The binder, an antibody Fv, covers a surface of the type III effector Maj built around a short, lysine-bearing helix and the loop that follows it, bordered by residues from both ends of the target chain. All structures and outcomes described here are computed predictions, and none has been measured.

Target: MAAIEKQYLYTPKAFSCGKVASPADKNQGSAKLFSFAKLNKLSKDTTLQCFGRYYREDVLKNPSGADHGNIRNFMEFGWDGVSFPDGLALKEK

Starting design: VH: EVKLEESGGGLVQPGGSLKLSCAASGFTASGGYMSWVRQTPDKRLELVAATVRYLNLNYYPDSVKGRFTISRDRAKNTLYLQMSSLKSEDTAMYYCTRLSYEGNIPSVYWGQGTLVTVSA VL: DIVMTQSQKFMSTSVGDRVTVTCKASQNIDSELAWYQQKPGQSPKGLIYSASNRFSGVPDRFIGSGSGTDFTLTISNVQSGDLAEYFCQQNYNDSTTFGAGTKLELK

Backbone model:
Amino acid sequence: MAAIEKQYLYTPKAFSCGKVASPADKNQGSAKLFSFAKLNKLSKDTTLQCFGRYYREDVLKNPSGADHGNIRNFMEFGWDGVSFPDGLALKEK
Amino acid sequence: EVKLEESGGGLVQPGGSLKLSCAASGFTASGGYMSWVRQTPDKRLELVAATVRYLNLNYYPDSVKGRFTISRDRAKNTLYLQMSSLKSEDTAMYYCTRLSYEGNIPSVYWGQGTLVTVSA
Amino acid sequence: DIVMTQSQKFMSTSVGDRVTVTCKASQNIDSELAWYQQKPGQSPKGLIYSASNRFSGVPDRFIGSGSGTDFTLTISNVQSGDLAEYFCQQNYNDSTTFGAGTKLELK
Repeated sequence: MAAIEKQYLYTPKAFSCGKVASPADKNQGSAKLFSFAKLNKLSKDTTLQCFGRYYREDVLKNPSGADHGNIRNFMEFGWDGVSFPDGLALKEK
Repeated sequence: EVKLEESGGGLVQPGGSLKLSCAASGFTASGGYMSWVRQTPDKRLELVAATVRYLNLNYYPDSVKGRFTISRDRAKNTLYLQMSSLKSEDTAMYYCTRLSYEGNIPSVYWGQGTLVTVSA
Repeated sequence: DIVMTQSQKFMSTSVGDRVTVTCKASQNIDSELAWYQQKPGQSPKGLIYSASNRFSGVPDRFIGSGSGTDFTLTISNVQSGDLAEYFCQQNYNDSTTFGAGTKLELK
């Protein structure tokens, strides 16, 4: 993920994922990851794998938990639930 | 202005090899997702390779896995498809594709294609 | 893999008509479906992404709809330039499989 920041211009952006809405000053790690995944046509499953141990350990091993709302909503709603009303948070350099 | 141009197609015997090239021009960025899609004589379309620029993630369907290799030359802005152990069922028009975004609006680009004929 | 079925290989229509092309996925693909147009002798061109969004420059008479497994492309006020082959493609997983195509012909 650090290599992504070398190759993209990041601008804070509001977004929503399922039932979770995030303003431009919240959850920007997810904004970057969803933007990267969109720009690179990553599937739902590949995008979930990009969340790394947050998905594998925190979410999958605690399916009734309330943490990581964007990951949990993406699992349920998929790409249909992801919206960037002001555009993606990443732009290719 | 923006353009994808495939080259390297031709007539080859079964078991032979070819390397296809796709030169990209007019794009302001290098592109993240690029792919090769073939169209067989019966007009069916099939993805045969895809690559994501910043990840070591390449996709190949089982029909070509182990025989085809996708690669990029960033300096030349060129996508390649190395094909080996070619079979008659690989006869097709091979298209290069590229996904680009402006904000949250995608564009998909296709080249004109390069014909590969595998015949004894 | 996800099989995309376009049950109609050919459809006959007339200029000014309304025609509906169908595409069925073998499993739920949410709204991750694209439509492409291919005219004779040309490469495919994108029409619709995410089931219902038109690519830039695509006329309003091309209307995509559906989600889950059942999808349609409706062409209203058919023009002679719309006589082409139409393919659906799922983008739900990495295999991104295509339907076999539906050729729109003039009556």

Numbering is sequential along each chain and follows no antibody scheme. Binder residues are marked VH or VL, and unmarked residues belong to the target. Each step is made on, and compared with, the current lead, initially the starting design.

The first step is VH N104T + VL S31L. VH N104, in CDR-H3, hydrogen-bonds to the backbone of F84 and rests against G87, while VL S31, in CDR-L1, bonds to D80 through both backbone and side chain. Should the binder carry this pair, its affinity is predicted to fall sharply. No reliable bound arrangement emerges. Threonine may be too short to reach the F84 backbone, and leucine lacks serine's hydroxyl, but the two effects cannot be separated.

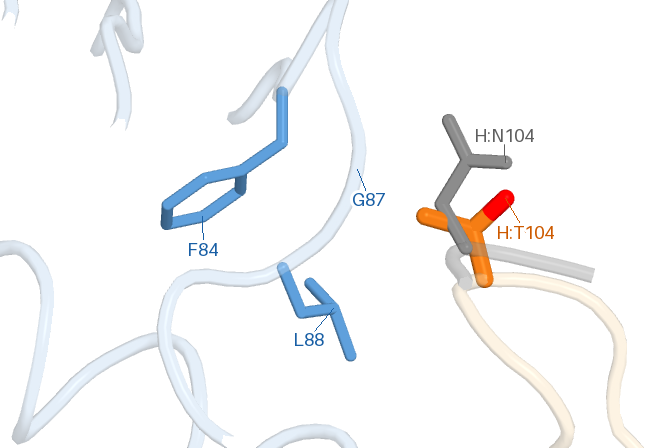
VH N104T beside F84, G87 and L88, with the old side chain gray, the new one orange and target residues blue. The close-ups each come from a single predicted structure, whose polar contacts are dashed; the description keeps to bonds found in a majority of the models.

In VH L55I + VL E32I, the original leucine lies against F36 and L42, and the glutamate against W79. The modelled interface is about as good as that of the current lead, which is retained. VH I55 keeps F36 but loses L42, and VL I32 only grazes W79 and D80, suggesting that these contacts tolerate some loosening.

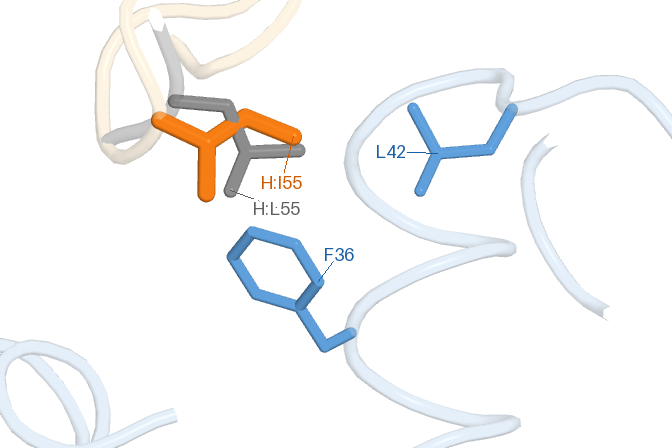
VH L55I with target residues F36 and L42.

VH Y33V + VH N104S replaces a CDR-H1 tyrosine that lies across N40 and K41, together with the asparagine that contacts F84 and G87. This variant's predicted affinity is far lower than the current lead's. Its placement on the target is uncertain. Both side chains shrink, which plausibly costs the ring's broad packing and the reach to the F84 backbone.

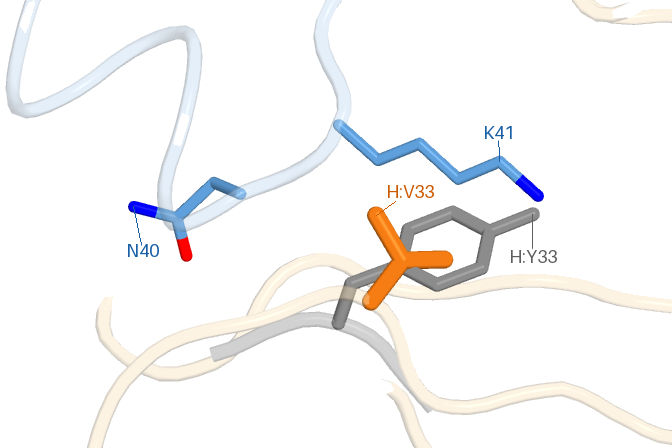
VH Y33V near N40 and K41, superimposed on the current lead's pose.

VH G31N + VH G103E adds side chains to two glycines. The backbone of VH G31 hydrogen-bonds to E92, and VH G103 brushes G87 and L88. The calculations indicate that the pair disfavors complex formation. They yield no dependable contacts, although a need for glycine's small size or backbone freedom at either site would account for the result.

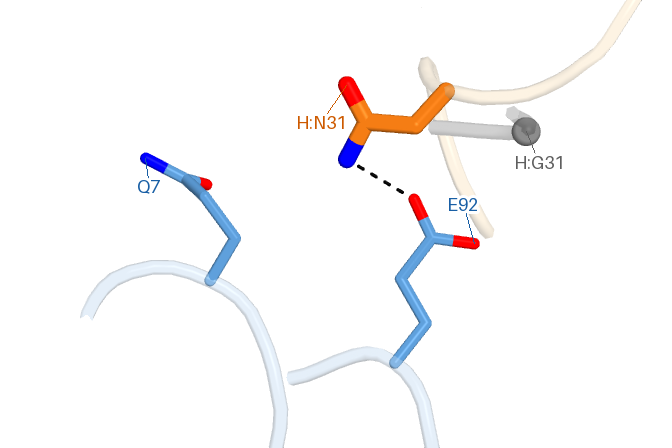
VH G31N with target residues Q7 and E92.

In VH G32A + VL D30E, the glycine lightly touches N40 and E92, and the aspartate sits near the similarly charged D80. The effect on the binder is to lower its predicted affinity. The complex is poorly defined, so contacts cannot explain the cost of these modest enlargements.

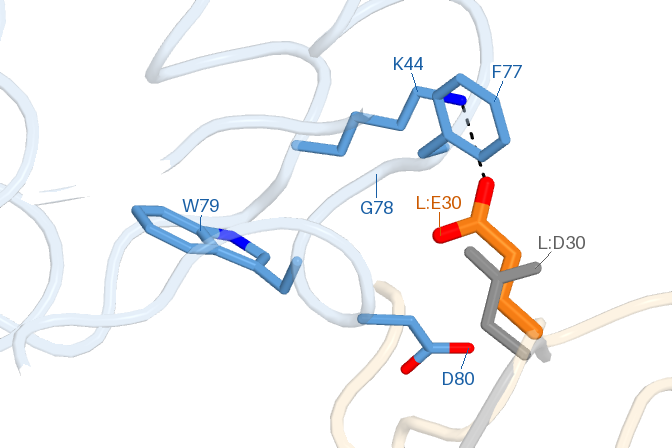
VL D30E among K44, F77, G78, W79 and D80.

VH Y33Q + VL Q89L alters two neighbors of K41: the tyrosine that covers it and N40, and a CDR-L3 glutamine that just reaches it. Should the binder carry both replacements, its affinity is expected to drop steeply. No convincing binding mode is found. Glutamine is polar but offers no flat ring for the lysine's aliphatic stem, a possible cause shared with the earlier valine.

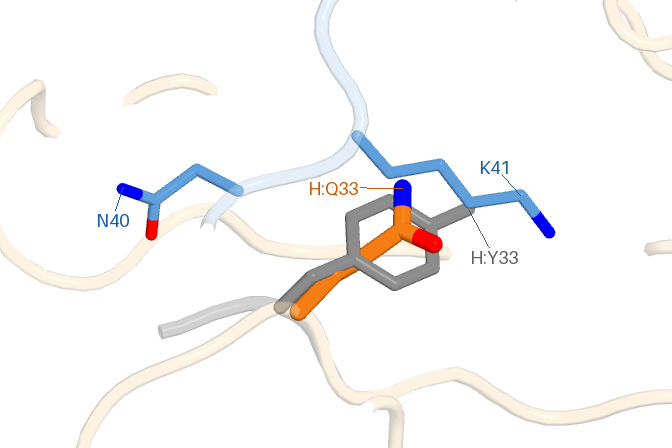
VH Y33Q with target residues N40 and K41.

VH Y54K + VL D94Y replaces a CDR-H2 tyrosine nestled against Q7, Y8 and F36, and a CDR-L3 aspartate hydrogen-bonded to S43. The computed interface is far worse than that of the current lead, still the starting design. Its geometry is unresolved. Lysine probably suits the aromatic patch poorly, and a bulky tyrosine may not reproduce the bond to S43.

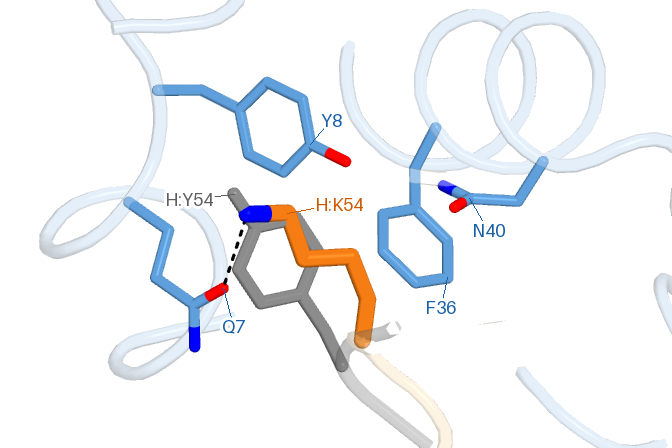
VH Y54K beside Q7, Y8, F36 and N40.

VH V52T + VH R53D changes adjacent CDR-H2 residues. The valine contacts N40 and L42, whereas the arginine only skims Q7 and N40. The variant's predicted affinity is higher, and it becomes the current lead, carrying both replacements forward. VH T52 retains only N40. VH D53 hydrogen-bonds to Y8 and, through its backbone, to N40, although it lies near the negative E92. Elsewhere, VH R98 gains a salt bridge with E92, and VH G103 a backbone-to-backbone hydrogen bond with L88. The added polar contacts appear to outweigh the repulsion, though neither replacement can be credited alone.

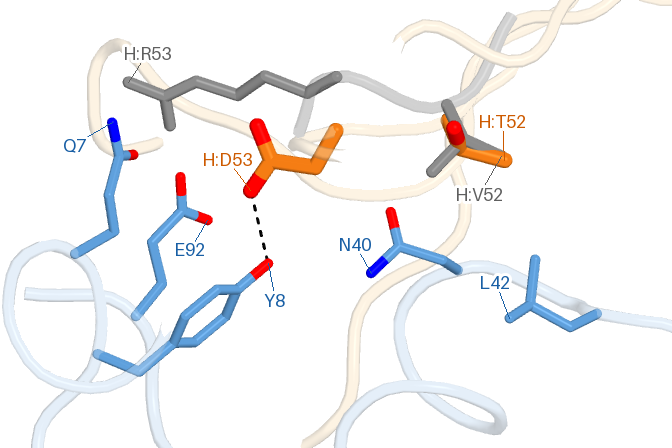
VH V52T + VH R53D with Q7, Y8, N40, L42 and E92.

VH S30R + VH Y101K replaces a serine with no persistent target contact and a CDR-H3 tyrosine seated against K38, L39 and L88. The calculations indicate that this strongly disfavors complex formation. The binder finds no well-defined position. Lysine would give up ring packing on the two leucines and bring positive charge toward K38, and the arginine may also contribute.

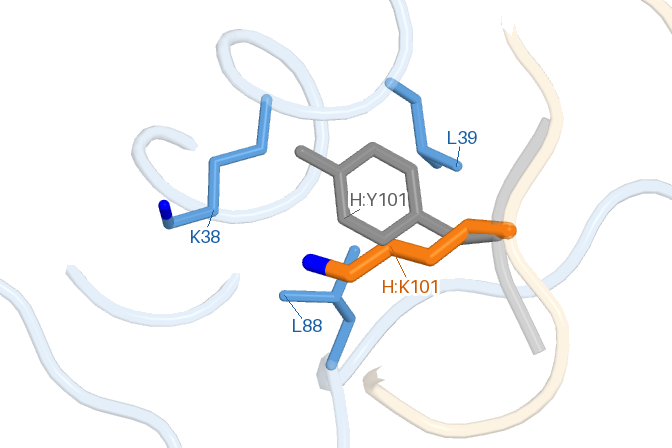
VH Y101K near K38, L39 and L88, superimposed on the current lead's pose.

VH Y33W + VH Y101Q exchanges the tyrosine over N40 and K41 and the one over K38, L39 and L88. The effect is a large loss of predicted affinity. No trustworthy structure results. Tryptophan may be too large for the first site, or glutamine too polar for the second.

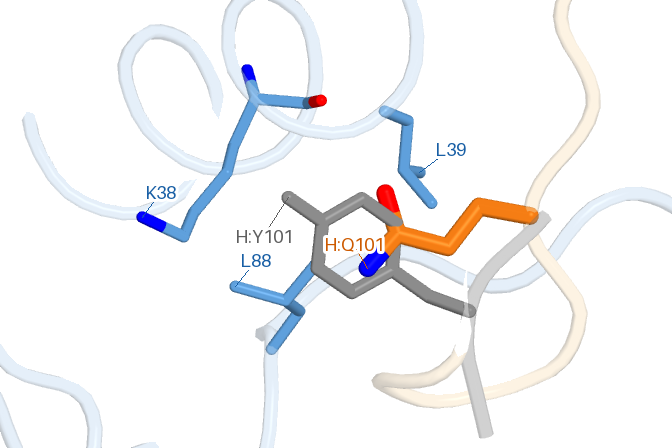
VH Y101Q with target residues K38, L39 and L88.

VH Y101I + VL S31G puts an aliphatic residue in place of the ring against K38, L39 and L88, and removes the serine hydroxyl that bonds to D80. Should the binder carry these changes, its affinity is predicted to fall greatly. The bound geometry is again uncertain. Charged, polar and aliphatic replacements of VH Y101 all accompany large losses, which points to a need for the ring, although each comes with a second change.

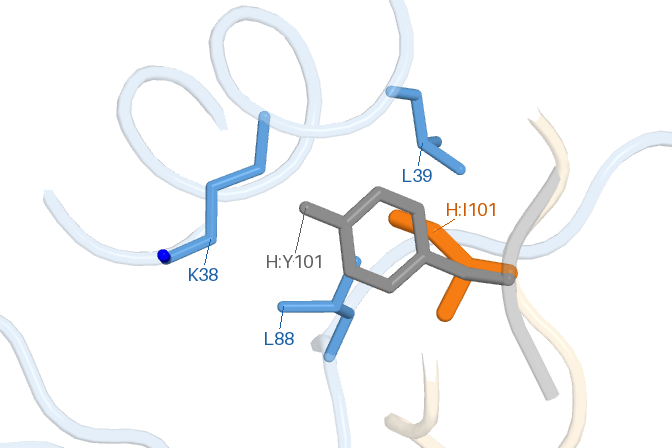
VH Y101I near K38, L39 and L88, overlaid on the current lead's pose.

In VH T28G + VL Y92K, the threonine makes glancing contact with K93, and the tyrosine with S43 and K44. The predicted interface roughly equals that of the current lead, and neither replacement is kept. VH G28 still grazes K93, while VL K92 has no lasting partner. VH A29 gains a backbone hydrogen bond with K93, and VH S30 bonds to the Q7 backbone and meets Y8. VH D53 no longer lies close to E92, but VH L99 loses K41. These gains and losses may cancel.

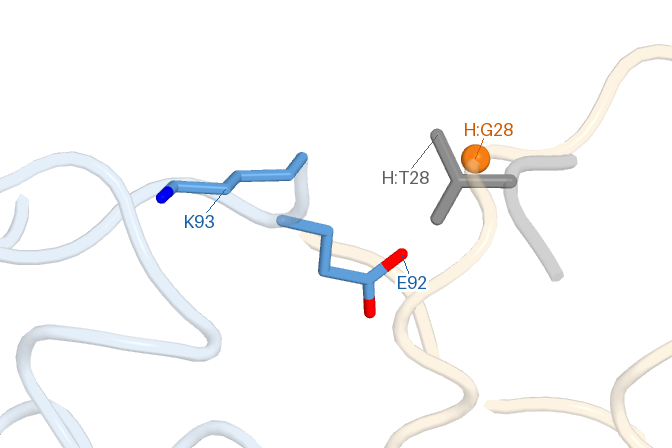
VH T28G with target residues E92 and K93.

VH G103K + VL D94P replaces the glycine whose backbone pairs with L88 and an aspartate that, in the current lead, only brushes S43 and T46. The variant's computed affinity is far lower. Its contacts cannot be assigned reliably. As with glutamate earlier, a long side chain at VH 103 may hinder the loop's close approach whatever its charge, and proline could also distort CDR-L3.

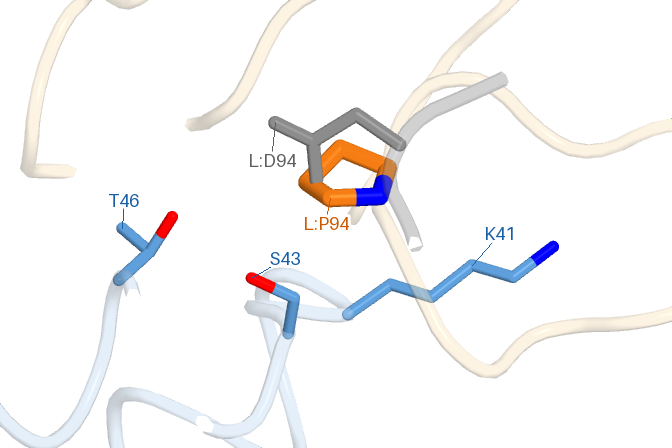
VL D94P near K41, S43 and T46, superimposed on the current lead's pose.

In VH T28S + VH G32L, the threonine lies at the edge of K93, and the glycine sits loosely against L39, N40 and E92. The calculations indicate that the pair disfavors complex formation. VH S28 makes no stable contact, and VH L32 presses against Y8, L39 and E92, but the bond between VH G103 and L88 disappears. Leucine may gain local packing at the cost of shifting CDR-H3.

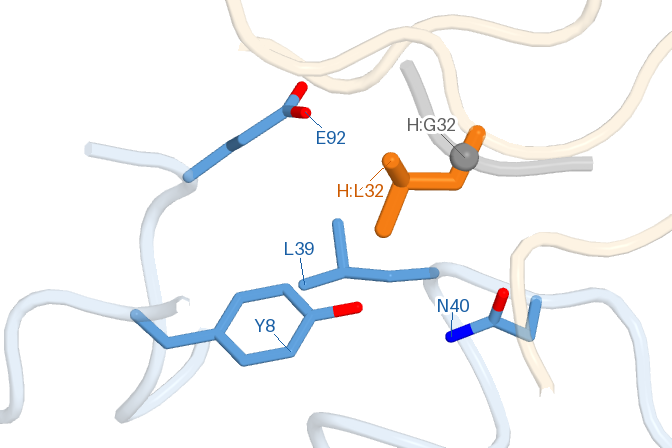
VH G32L beside Y8, L39, N40 and E92.

VH G32P + VL D30E replaces the same glycine near L39, N40 and E92, along with the aspartate that faces D80. The effect is a large rise in predicted affinity, and the variant becomes the current lead. VH P32 fits against L39, N40 and E92, and VL E30 forms a salt bridge with K44. VH S30 now contacts E92 and bonds to its backbone, and VH D53 reaches F36. Lost in exchange are the contacts of VH Y54 with Q7, VH L55 with F36, and VH R98 with E92.

Proline may fill the space compactly while fixing the loop in a way that alanine and leucine cannot, and glutamate's extra length seems to trade repulsion for attraction. However, VL D30E fares worse when paired with VH G32A in the starting design, so it does not guarantee a gain. The proline, the altered CDR-H2 or both probably matter.

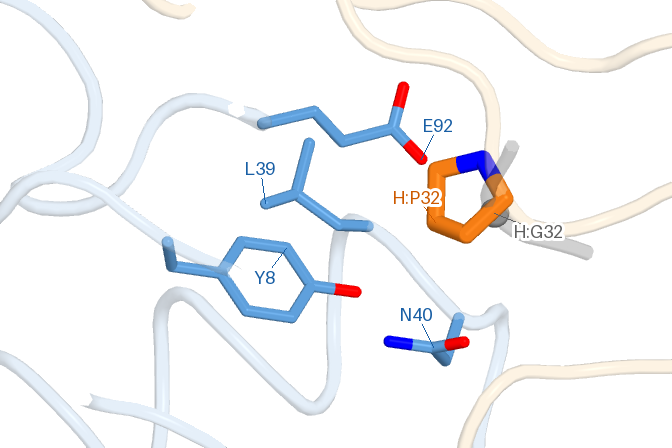
VH G32P beside Y8, L39, N40 and E92.

The best design overall carries VH G32P + VH V52T + VH R53D + VL D30E. It is predicted to bind far better than the starting design, with moderate confidence in the modelled interface.

Final design: VH: EVKLEESGGGLVQPGGSLKLSCAASGFTASGPYMSWVRQTPDKRLELVAATTDYLNLNYYPDSVKGRFTISRDRAKNTLYLQMSSLKSEDTAMYYCTRLSYEGNIPSVYWGQGTLVTVSA VL: DIVMTQSQKFMSTSVGDRVTVTCKASQNIESELAWYQQKPGQSPKGLIYSASNRFSGVPDRFIGSGSGTDFTLTISNVQSGDLAEYFCQQNYNDSTTFGAGTKLELK

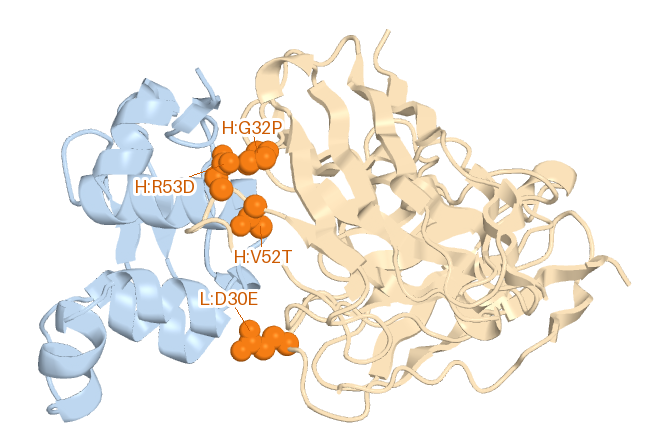
The final complex, with the target pale blue, the binder pale orange and side chains that differ from the start as orange spheres.

Because every step pairs two replacements, preferences at single positions remain inferences. The predictions favor a binder that surrounds the F36 to L42 stretch with tyrosines: VH Y33 on N40 and K41, VH Y101 on K38, L39 and L88, and VH Y54 on F36, L42, T46 and C50. VH L99 and VL N91 further enclose K41. They favor glycine at VH 31 and VH 103 for backbone bonds to E92 and L88, asparagine at VH 104 for the F84 backbone, and a compact, rigid proline at VH 32. Short polar residues at VH 52 and VH 53 suit N40 and Y8, and an acid long enough to reach K44 suits VL 30. VH 28, VH 55, VL 32 and VL 92 appear more tolerant. The predictions argue against replacing the three tyrosines, placing lysine against the hydrophobic patches, enlarging the backbone-bonding glycines, shortening VH N104, removing the VL S31 hydroxyl, or using alanine or leucine at VH 32.